# Nanobody variants against a Mesorhizobium DUF982 protein

The target was a DUF982 domain-containing protein from an unclassified Mesorhizobium.

Target sequence: MAGDLDTKRWKSYVRVELGGRDNRINIPSTRAAAECLLRSWPTEWGPRHKQAREACIAVLKGEQPPEFARQAFVEAAREAGILVVGVFPG

Starting nanobody, numbered sequentially rather than by an antibody scheme: EVQLVESGGGVVQPGRSLRLSCAASGFTFSIYVMHWVRQAPGKGLEWIGNIFFTGEIDYNPSLKSLVTISRDDSTNTLYLQMNSLRAEDTAIYYCARQDLAEPEDFYWGKGTLVTVSS

Predicted structure:
Amino acid sequence: MAGDLDTKRWKSYVRVELGGRDNRINIPSTRAAAECLLRSWPTEWGPRHKQAREACIAVLKGEQPPEFARQAFVEAAREAGILVVGVFPG
Amino acid sequence: EVQLVESGGGVVQPGRSLRLSCAASGFTFSIYVMHWVRQAPGKGLEWIGNIFFTGEIDYNPSLKSLVTISRDDSTNTLYLQMNSLRAEDTAIYYCARQDLAEPEDFYWGKGTLVTVSS
């Protein structure tokens, strides 16, 4: 499990808007995504939110690659209307 | 088998400090949110705070000036530092594990008694 302490960054981060323009953050990893889902989510939790939490667990347990959680997180952010679209370097 | 074992409790004089430990085993500690909760004699449960696997911490606002939560993922240990202890801090102190996928699902330790008495 080398690099488990947030050193397994996603190839590109996901930017989300948690409370307006002044509260945009970049989510660079599965651990950061899991924290955001549980601690900072600005809307009611929909089905994509649950799927993202499960995907984060699977990645953190080593059962899936980091991109699995990234994609699930993007879908949750889209569902919540907080996904900031654009080209972000990885 | 999942286990959470609190330690470090005992009798302590008012004004002193005390550090509690919670030793975790049987699960992957580093991917869980951990909590401290206490119960004074004859009272309900009082949430002290939590610590995320990223190191981010939330505190009960009424206690945040008196306590510090930390975790050491390399030793699977959760800590609670308490300062300037008062008689009203007498309680059984529990650590608890919160599941990420099912966040209403908590696993509780057995507790450690802290008695603050002169």

All structures here were modelled, so every effect on binding is a prediction and not a measurement.

## CDR2 and its neighbouring loops

Round 1 tried T54N/L100F, which was predicted to bind worse than the starting design. It put an amide in place of a small hydroxyl side chain in CDR2 and an aromatic ring in place of a leucine in CDR3. Neither design could be placed reliably on the target, so contacts offered no explanation. The start remained the baseline, the best design so far and the one on which the next changes were made.

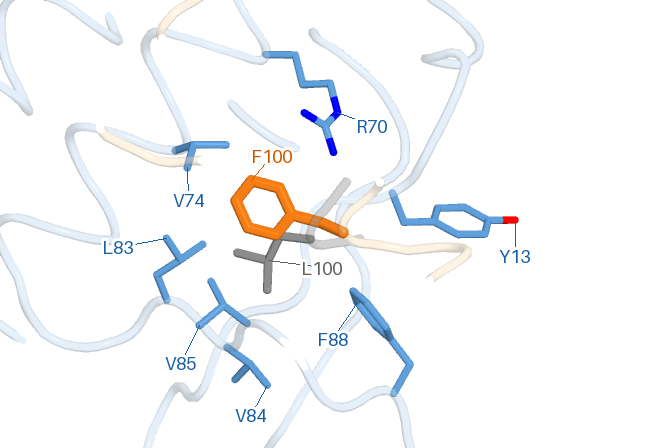
L100F is shown near target Y13, R70, V74 and F88, with the old binder laid onto the new pose, the old side chain gray, the new one orange and target residues blue. The close-ups each come from a single predicted structure, whose polar contacts are dashed; the discussion ignores those that don't recur across predictions.

In round 2, F52Q/A101V was predicted to be damaging. CDR2 gave up an aromatic ring for a polar side chain, while CDR3 gained a little branched bulk. The binding mode stayed uncertain, leaving no structural basis for blaming either change.

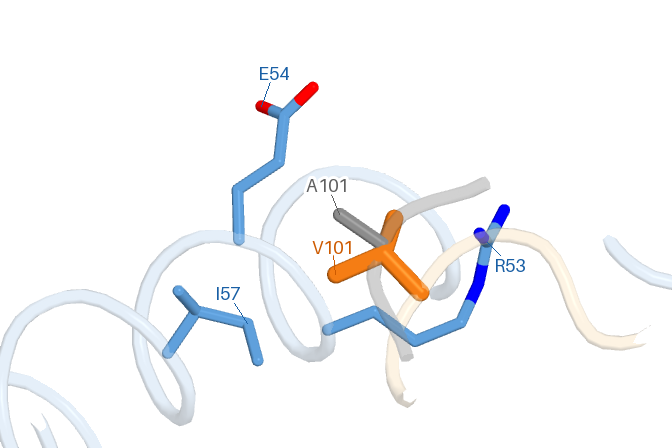
A101V is shown with target R53, E54 and I57.

Round 3 combined V33Y in CDR1 with T54A in CDR2, and this variant too was predicted to bind worse. One side chain grew into a phenol and the other lost its hydroxyl, but without a dependable pose neither could be tied to a target residue.

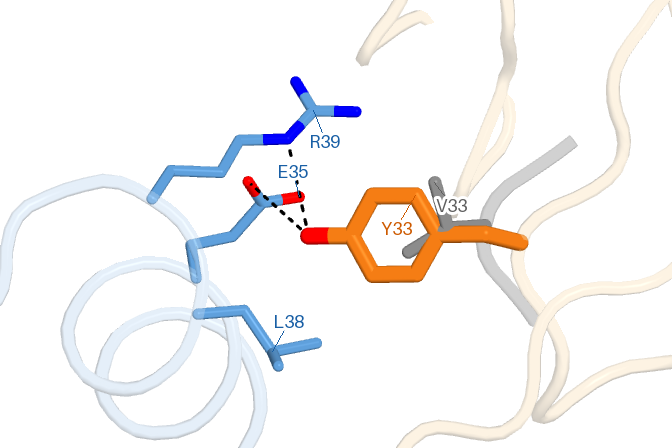
V33Y is shown with target E35, L38 and R39.

The CDR2 pair F52Y/E56L, in round 4, was predicted to be damaging. It added a hydroxyl to the ring at position 52 and replaced an acid with a hydrophobic side chain at 56. The nanobody still had no well-defined position on the target, and the baseline stood.

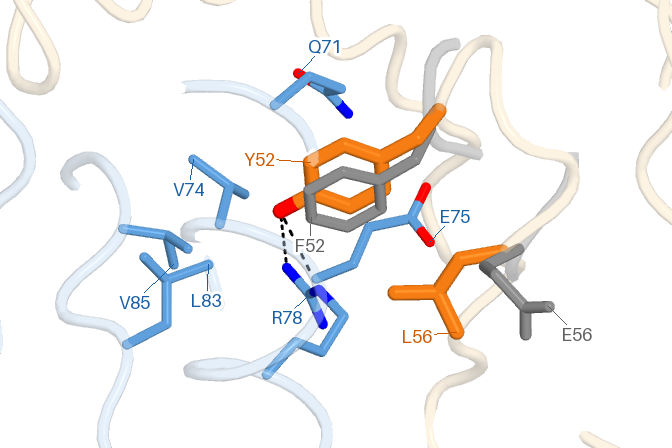
F52Y/E56L is shown near target Q71, V74, E75 and R78, with the old binder laid onto the new pose.

Round 5 introduced E56N/L100I, and the design was predicted to bind far better. A credible pose now appeared against the target's helices. In CDR2, N56 hydrogen-bonded to target E35 and lay against both E35 and R39, while I100 in CDR3 settled onto a hydrophobic patch of target A34, L38 and I57.

A glutamate at 56 would plausibly have been repelled by target E35, whereas a neutral amide can donate a hydrogen bond to it. Leucine had also removed the charge in round 4, but could offer no such bond. Isoleucine may also have suited the shape of the patch, and the two contributions could not be separated. Both changes entered the baseline.

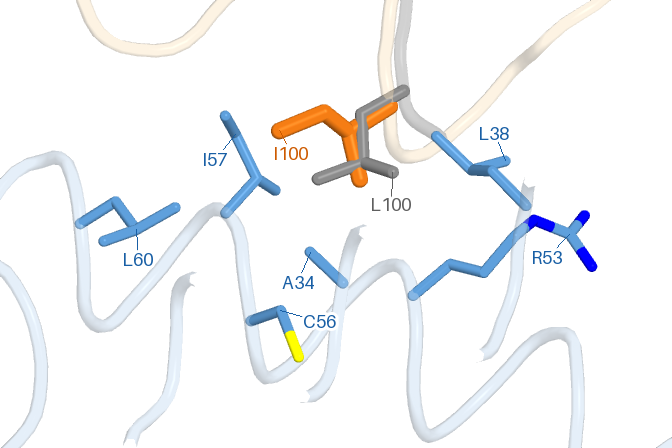
L100I is shown among target A34, L38, R53, I57 and L60.

## CDR1 and the charged edges

In round 6, I31W/E102W was predicted to bind worse than the new baseline. I31 in CDR1 had rested against target I57, L60 and K61, and tryptophan kept only L60 and K61. In CDR3, E102 had formed a salt bridge with target K50 while sitting near the like charge of target E54. W102 removed that possible repulsion but reduced the bridge to simple packing against K50. The larger rings apparently did not repay what was lost, and neither was kept.

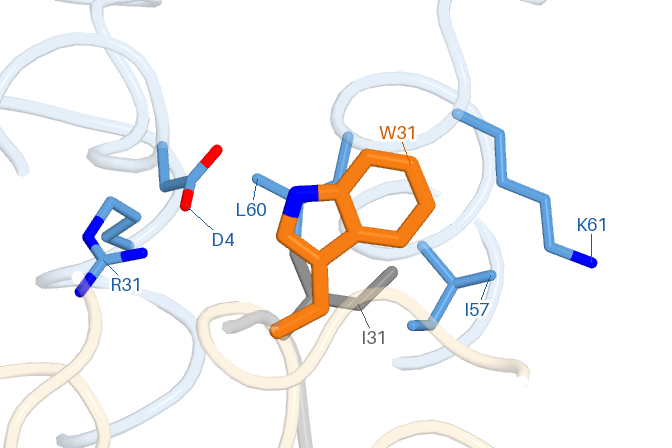
I31W is shown with target R31, I57, L60 and K61.

Round 7 brought S30E/F53L, which was predicted to be strongly advantageous. S30 in CDR1 already used its backbone to hydrogen-bond to target R31, and glutamate preserved that bond while adding a salt bridge to the same arginine. In CDR2, L53 covered target R31 and A34, as phenylalanine had. Some packing disappeared elsewhere, between binder F52 and target L38 and between binder N56 and target R39. The new charge pair was an attractive explanation, though the smaller leucine may also have fitted more comfortably against the helix. Both changes were carried forward alongside E56N/L100I.

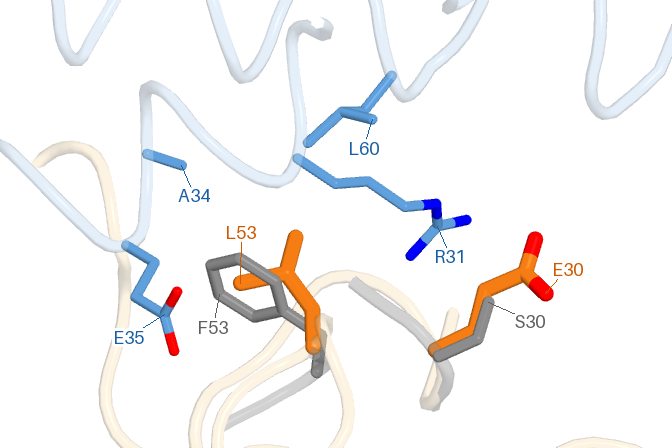
S30E/F53L is shown with target R31, A34, E35 and L60.

Round 8 altered CDR3 with I100T/E102R, and the variant was predicted to bind far worse. In the baseline, I100 covered target A34, L38 and I57 and made a backbone hydrogen bond to target R53, while E102 paired with target K50. The variant could no longer be positioned with confidence. Threonine would bring a hydroxyl and less carbon to a greasy patch, and arginine would face a lysine, so either change could have contributed. The baseline was retained.

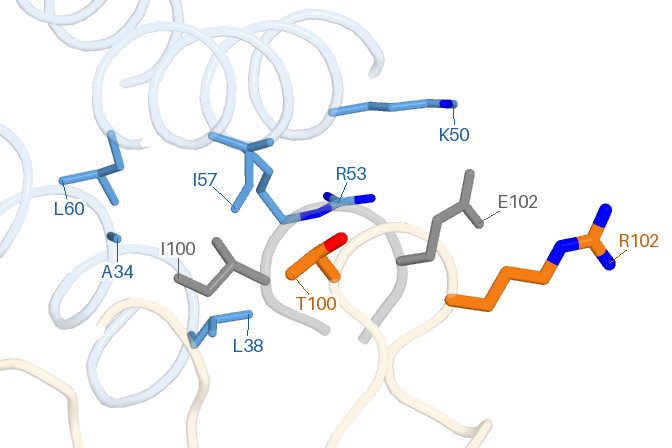
I100T/E102R is shown near target A34, L38, K50 and I57, with the variant laid onto the earlier design's pose.

In round 9, E30D/E102R was predicted to be tolerated, leaving binding about the same. The shorter acid at position 30 kept both the backbone hydrogen bond and the salt bridge to target R31. R102 lost the bridge to target K50 and found no consistent partner. That bridge therefore seemed dispensable, perhaps because nearby target E54 had offset its value. By inference, I100T was the likelier cause of the loss in round 8, although it was never tried alone. With no gain, the baseline stayed as it was.

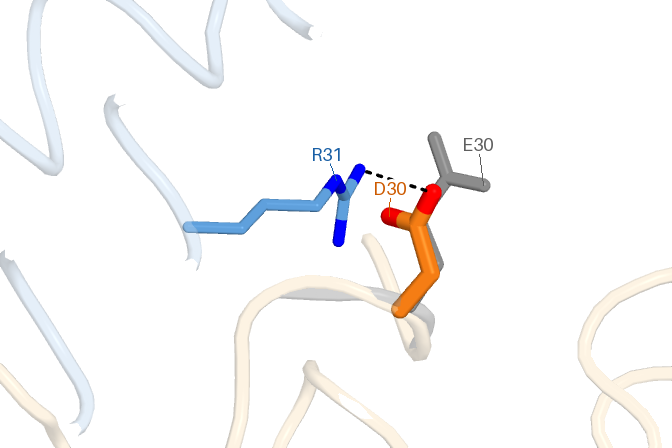
E30D is shown beside target R31.

## CDR2 along the helix from R31 to R39

N56P/I57V, in round 10, was predicted to be severely damaging. Proline at 56 lay against target E35 and R39 but had no donor to replace the asparagine's hydrogen bond to E35. Binder position 57 only grazed target R39, whether isoleucine or valine. Nearby, binder L53 lost its packing against target R31, and binder T54 its packing against target E35. This suggested that proline's constrained backbone had also disturbed the loop, and the pair was dropped.

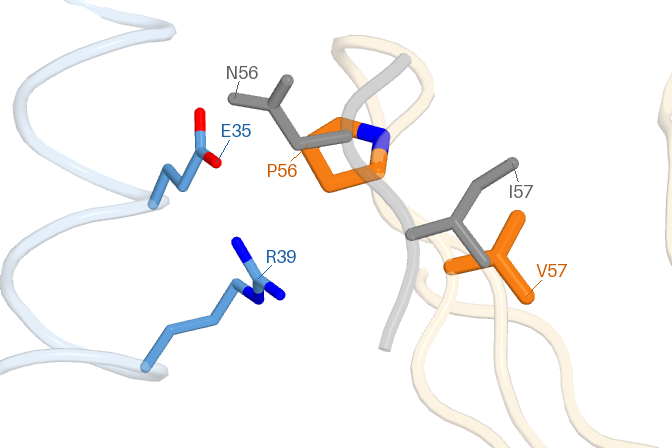
N56P/I57V is shown with target E35 and R39.

Round 11 tested F52S/L53Y, which was predicted to bind far worse. Baseline F52 had lain across target E35 and R39, with binder L53 against target R31 and A34, but the variant had no trustworthy pose. Long charged side chains offer carbon stems for a ring to rest on, and serine could hardly cover the same surface. Tyrosine might also have crowded position 53, though no contacts were available to check either idea.

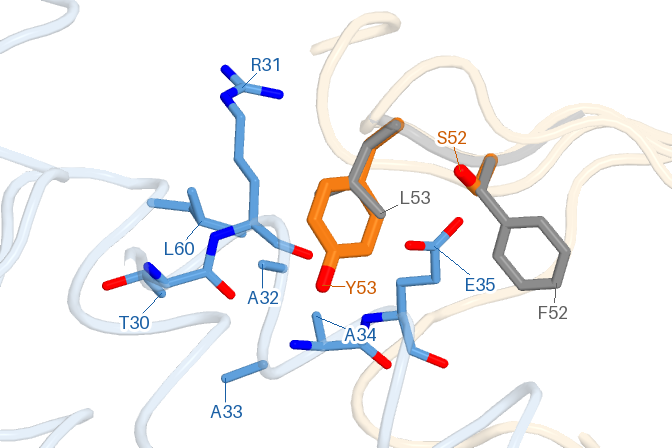
F52S/L53Y is shown near target R31, A34, E35 and L60, with the variant laid onto the earlier design's pose.

With L53T/I57Q in round 12, the nanobody was again predicted to bind far worse. T53 made only glancing contact with target R31 and no longer reached A34, while binder Q57 gained a backbone hydrogen bond to target R39. Binder F52 and A101 picked up packing against target L38 and I57, respectively, but binder I100 lost its backbone bond to target R53. The additions apparently could not make up for that bond and the reduced hydrophobic cover at position 53. The baseline held.

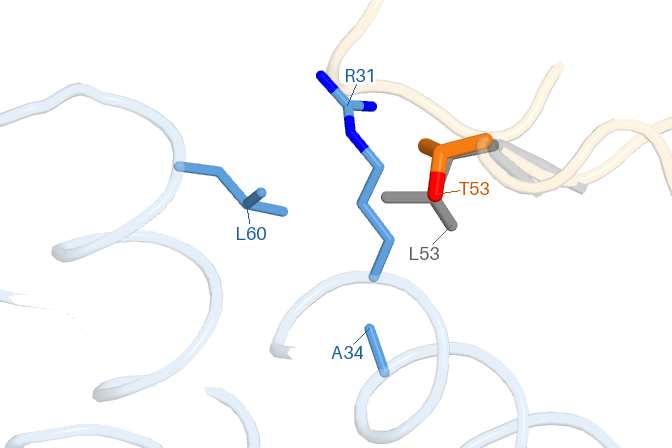
L53T is shown with target R31, A34 and L60.

## CDR3 along the helix from K50 to K61

Round 13 made the adjacent changes I100L/A101D, which were predicted to be highly damaging. Leucine kept the same target partners as isoleucine. D101 retained the backbone hydrogen bond to target R53 but packed against target I57 instead of E54, and binder E102 was no longer close to target E54. These contacts did not readily explain so large a loss. An acid may have been costly between an acidic and a hydrophobic target residue, but a subtler misfit of leucine, also present in the starting design, remained possible.

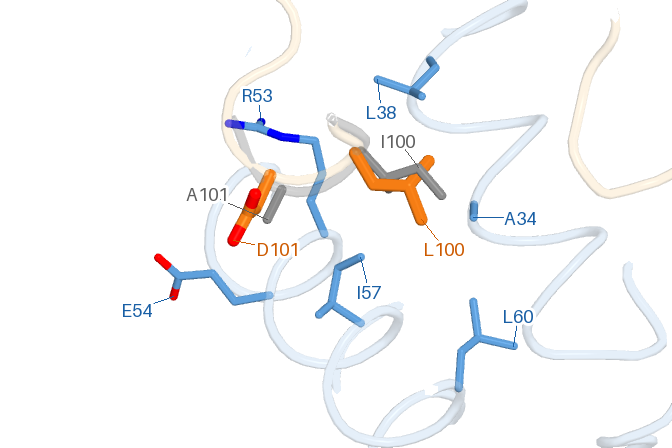
I100L/A101D is shown with target A34, L38, R53, E54 and I57.

In round 14, E30Y/A101G was predicted to bind far worse than the baseline. Tyrosine gave up both the salt bridge and the backbone bond to target R31, hydrogen-bonding instead to the backbone of target L60. Glycine kept its bond to target R53 but lacked the methyl group with which to pack against target E54. The whole pose shifted, consistent with losing a charge anchor in CDR1, loosening CDR3, or both.

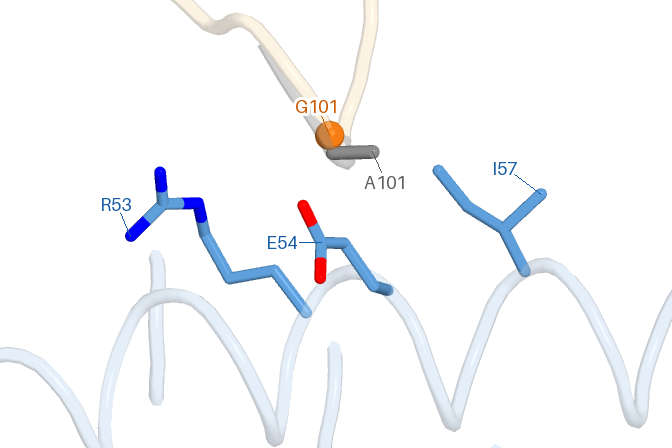
A101G is shown with target R53, E54 and I57.

## Contacts across both helices

Round 15 changed CDR2 with L53W/D58Q, a pair predicted to be strongly damaging. Tryptophan spread over target R31, A34, E35 and L38 and formed hydrogen bonds with R31, while binder F52 and N56 regained their packing against target L38 and R39, respectively. However, the salt bridge from binder D58 to target R39 dwindled to a faint contact with glutamine, and the bridge from binder E30 to target R31 also vanished. The bulky ring may have displaced R31. Broader packing seemed a poor exchange for these charge pairs, and neither change was kept.

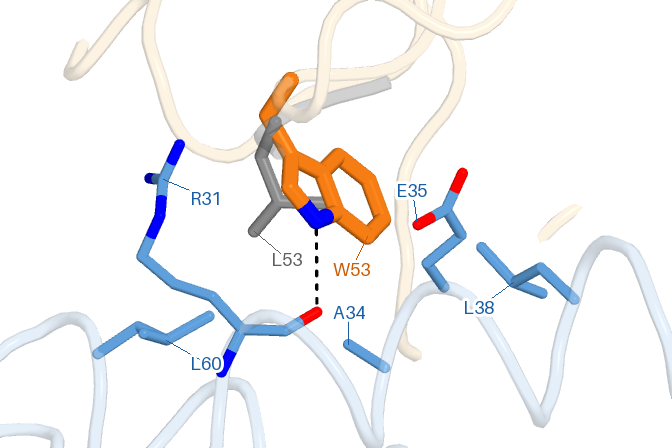
L53W is shown with target R31, A34, E35 and L38.

The round 16 variant, I31V/A101L, was predicted to bind far worse. The shorter V31 still touched target L60 but lost K61. L101 kept the backbone bond to target R53 and reached K50 as well as E54, yet its neighbours lost ground: binder I100 came away from target A34, and binder P103 from target R53. Binder E102 also moved away from the like charge of target E54, without rescuing the design. Leucine may have wedged CDR3 out of its close fit, adding to the loss in CDR1.

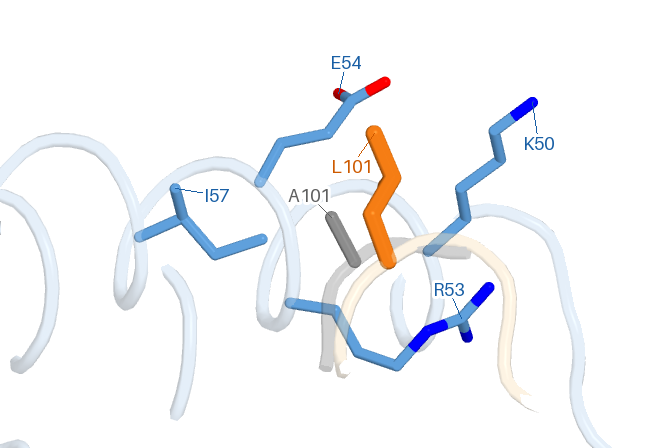
A101L is shown with target K50, R53, E54 and I57.

In round 17, T54H/N56K was predicted to be severely damaging. In the baseline, T54 and N56 both hydrogen-bonded to target E35 and packed against it, with T54 also touching target R31. The variant had no reliable binding mode. Lysine might look a natural partner for that glutamate, but target R31 and R39 flank it on neighbouring helical turns. Repulsion from those arginines, or crowding by the larger side chains, could have accounted for the result.

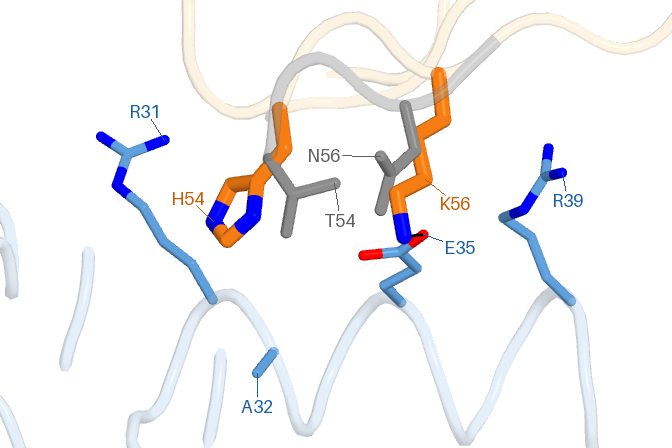
T54H/N56K is shown with target R31, A32, E35 and R39.

## The whole interface

The best design overall came from round 7 and carried S30E/F53L/E56N/L100I. It was predicted to bind far better than the start, and its interface was modelled with confidence.

Final nanobody sequence: EVQLVESGGGVVQPGRSLRLSCAASGFTFEIYVMHWVRQAPGKGLEWIGNIFLTGNIDYNPSLKSLVTISRDDSTNTLYLQMNSLRAEDTAIYYCARQDIAEPEDFYWGKGTLVTVSS

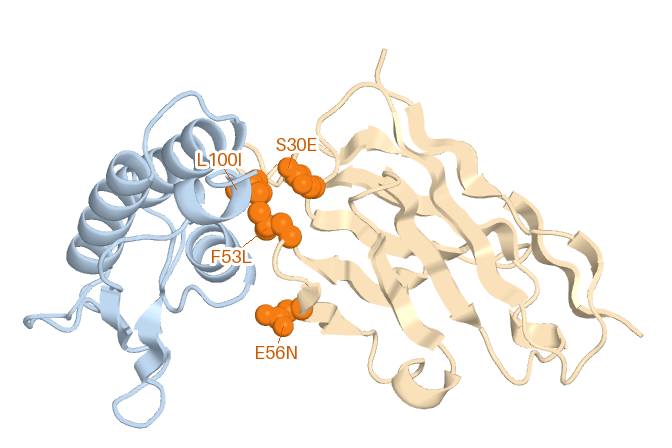
The final complex is shown with the target pale blue, the binder pale orange and the side chains that differ from the start as orange spheres.

The predictions favored a binder that covered the target's hydrophobic patch with medium-sized aliphatic side chains and matched the polar residues around it. Because changes came in pairs, the preferences at individual positions remained inferences. At the centre, binder I100 lay on target A34, L38 and I57, and binder L53 on target R31 and A34. Around them, binder I31 met target L60 and K61, the ring of F52 covered target E35 and R39, and P103 rested on target L38, W45 and R53. Alanine suited position 101, where the CDR3 backbone bonded to target R53, and every variant with glycine, valine, leucine or aspartate there was predicted to bind worse.

For the polar contacts, the models favored an acid at binder position 30 facing target R31, with either glutamate or aspartate serving, and D58 facing target R39. Target E35, between those arginines, was best matched by the small, neutral hydrogen-bond donors T54 and N56. The bridge from binder E102 to target K50 appeared less important.

The predictions argued against a charge or proline at 56, small polar residues at 52, 53 or 100, and tryptophan or tyrosine at 53. They also disfavored extra packing that came at the expense of the salt bridges to target R31 and R39.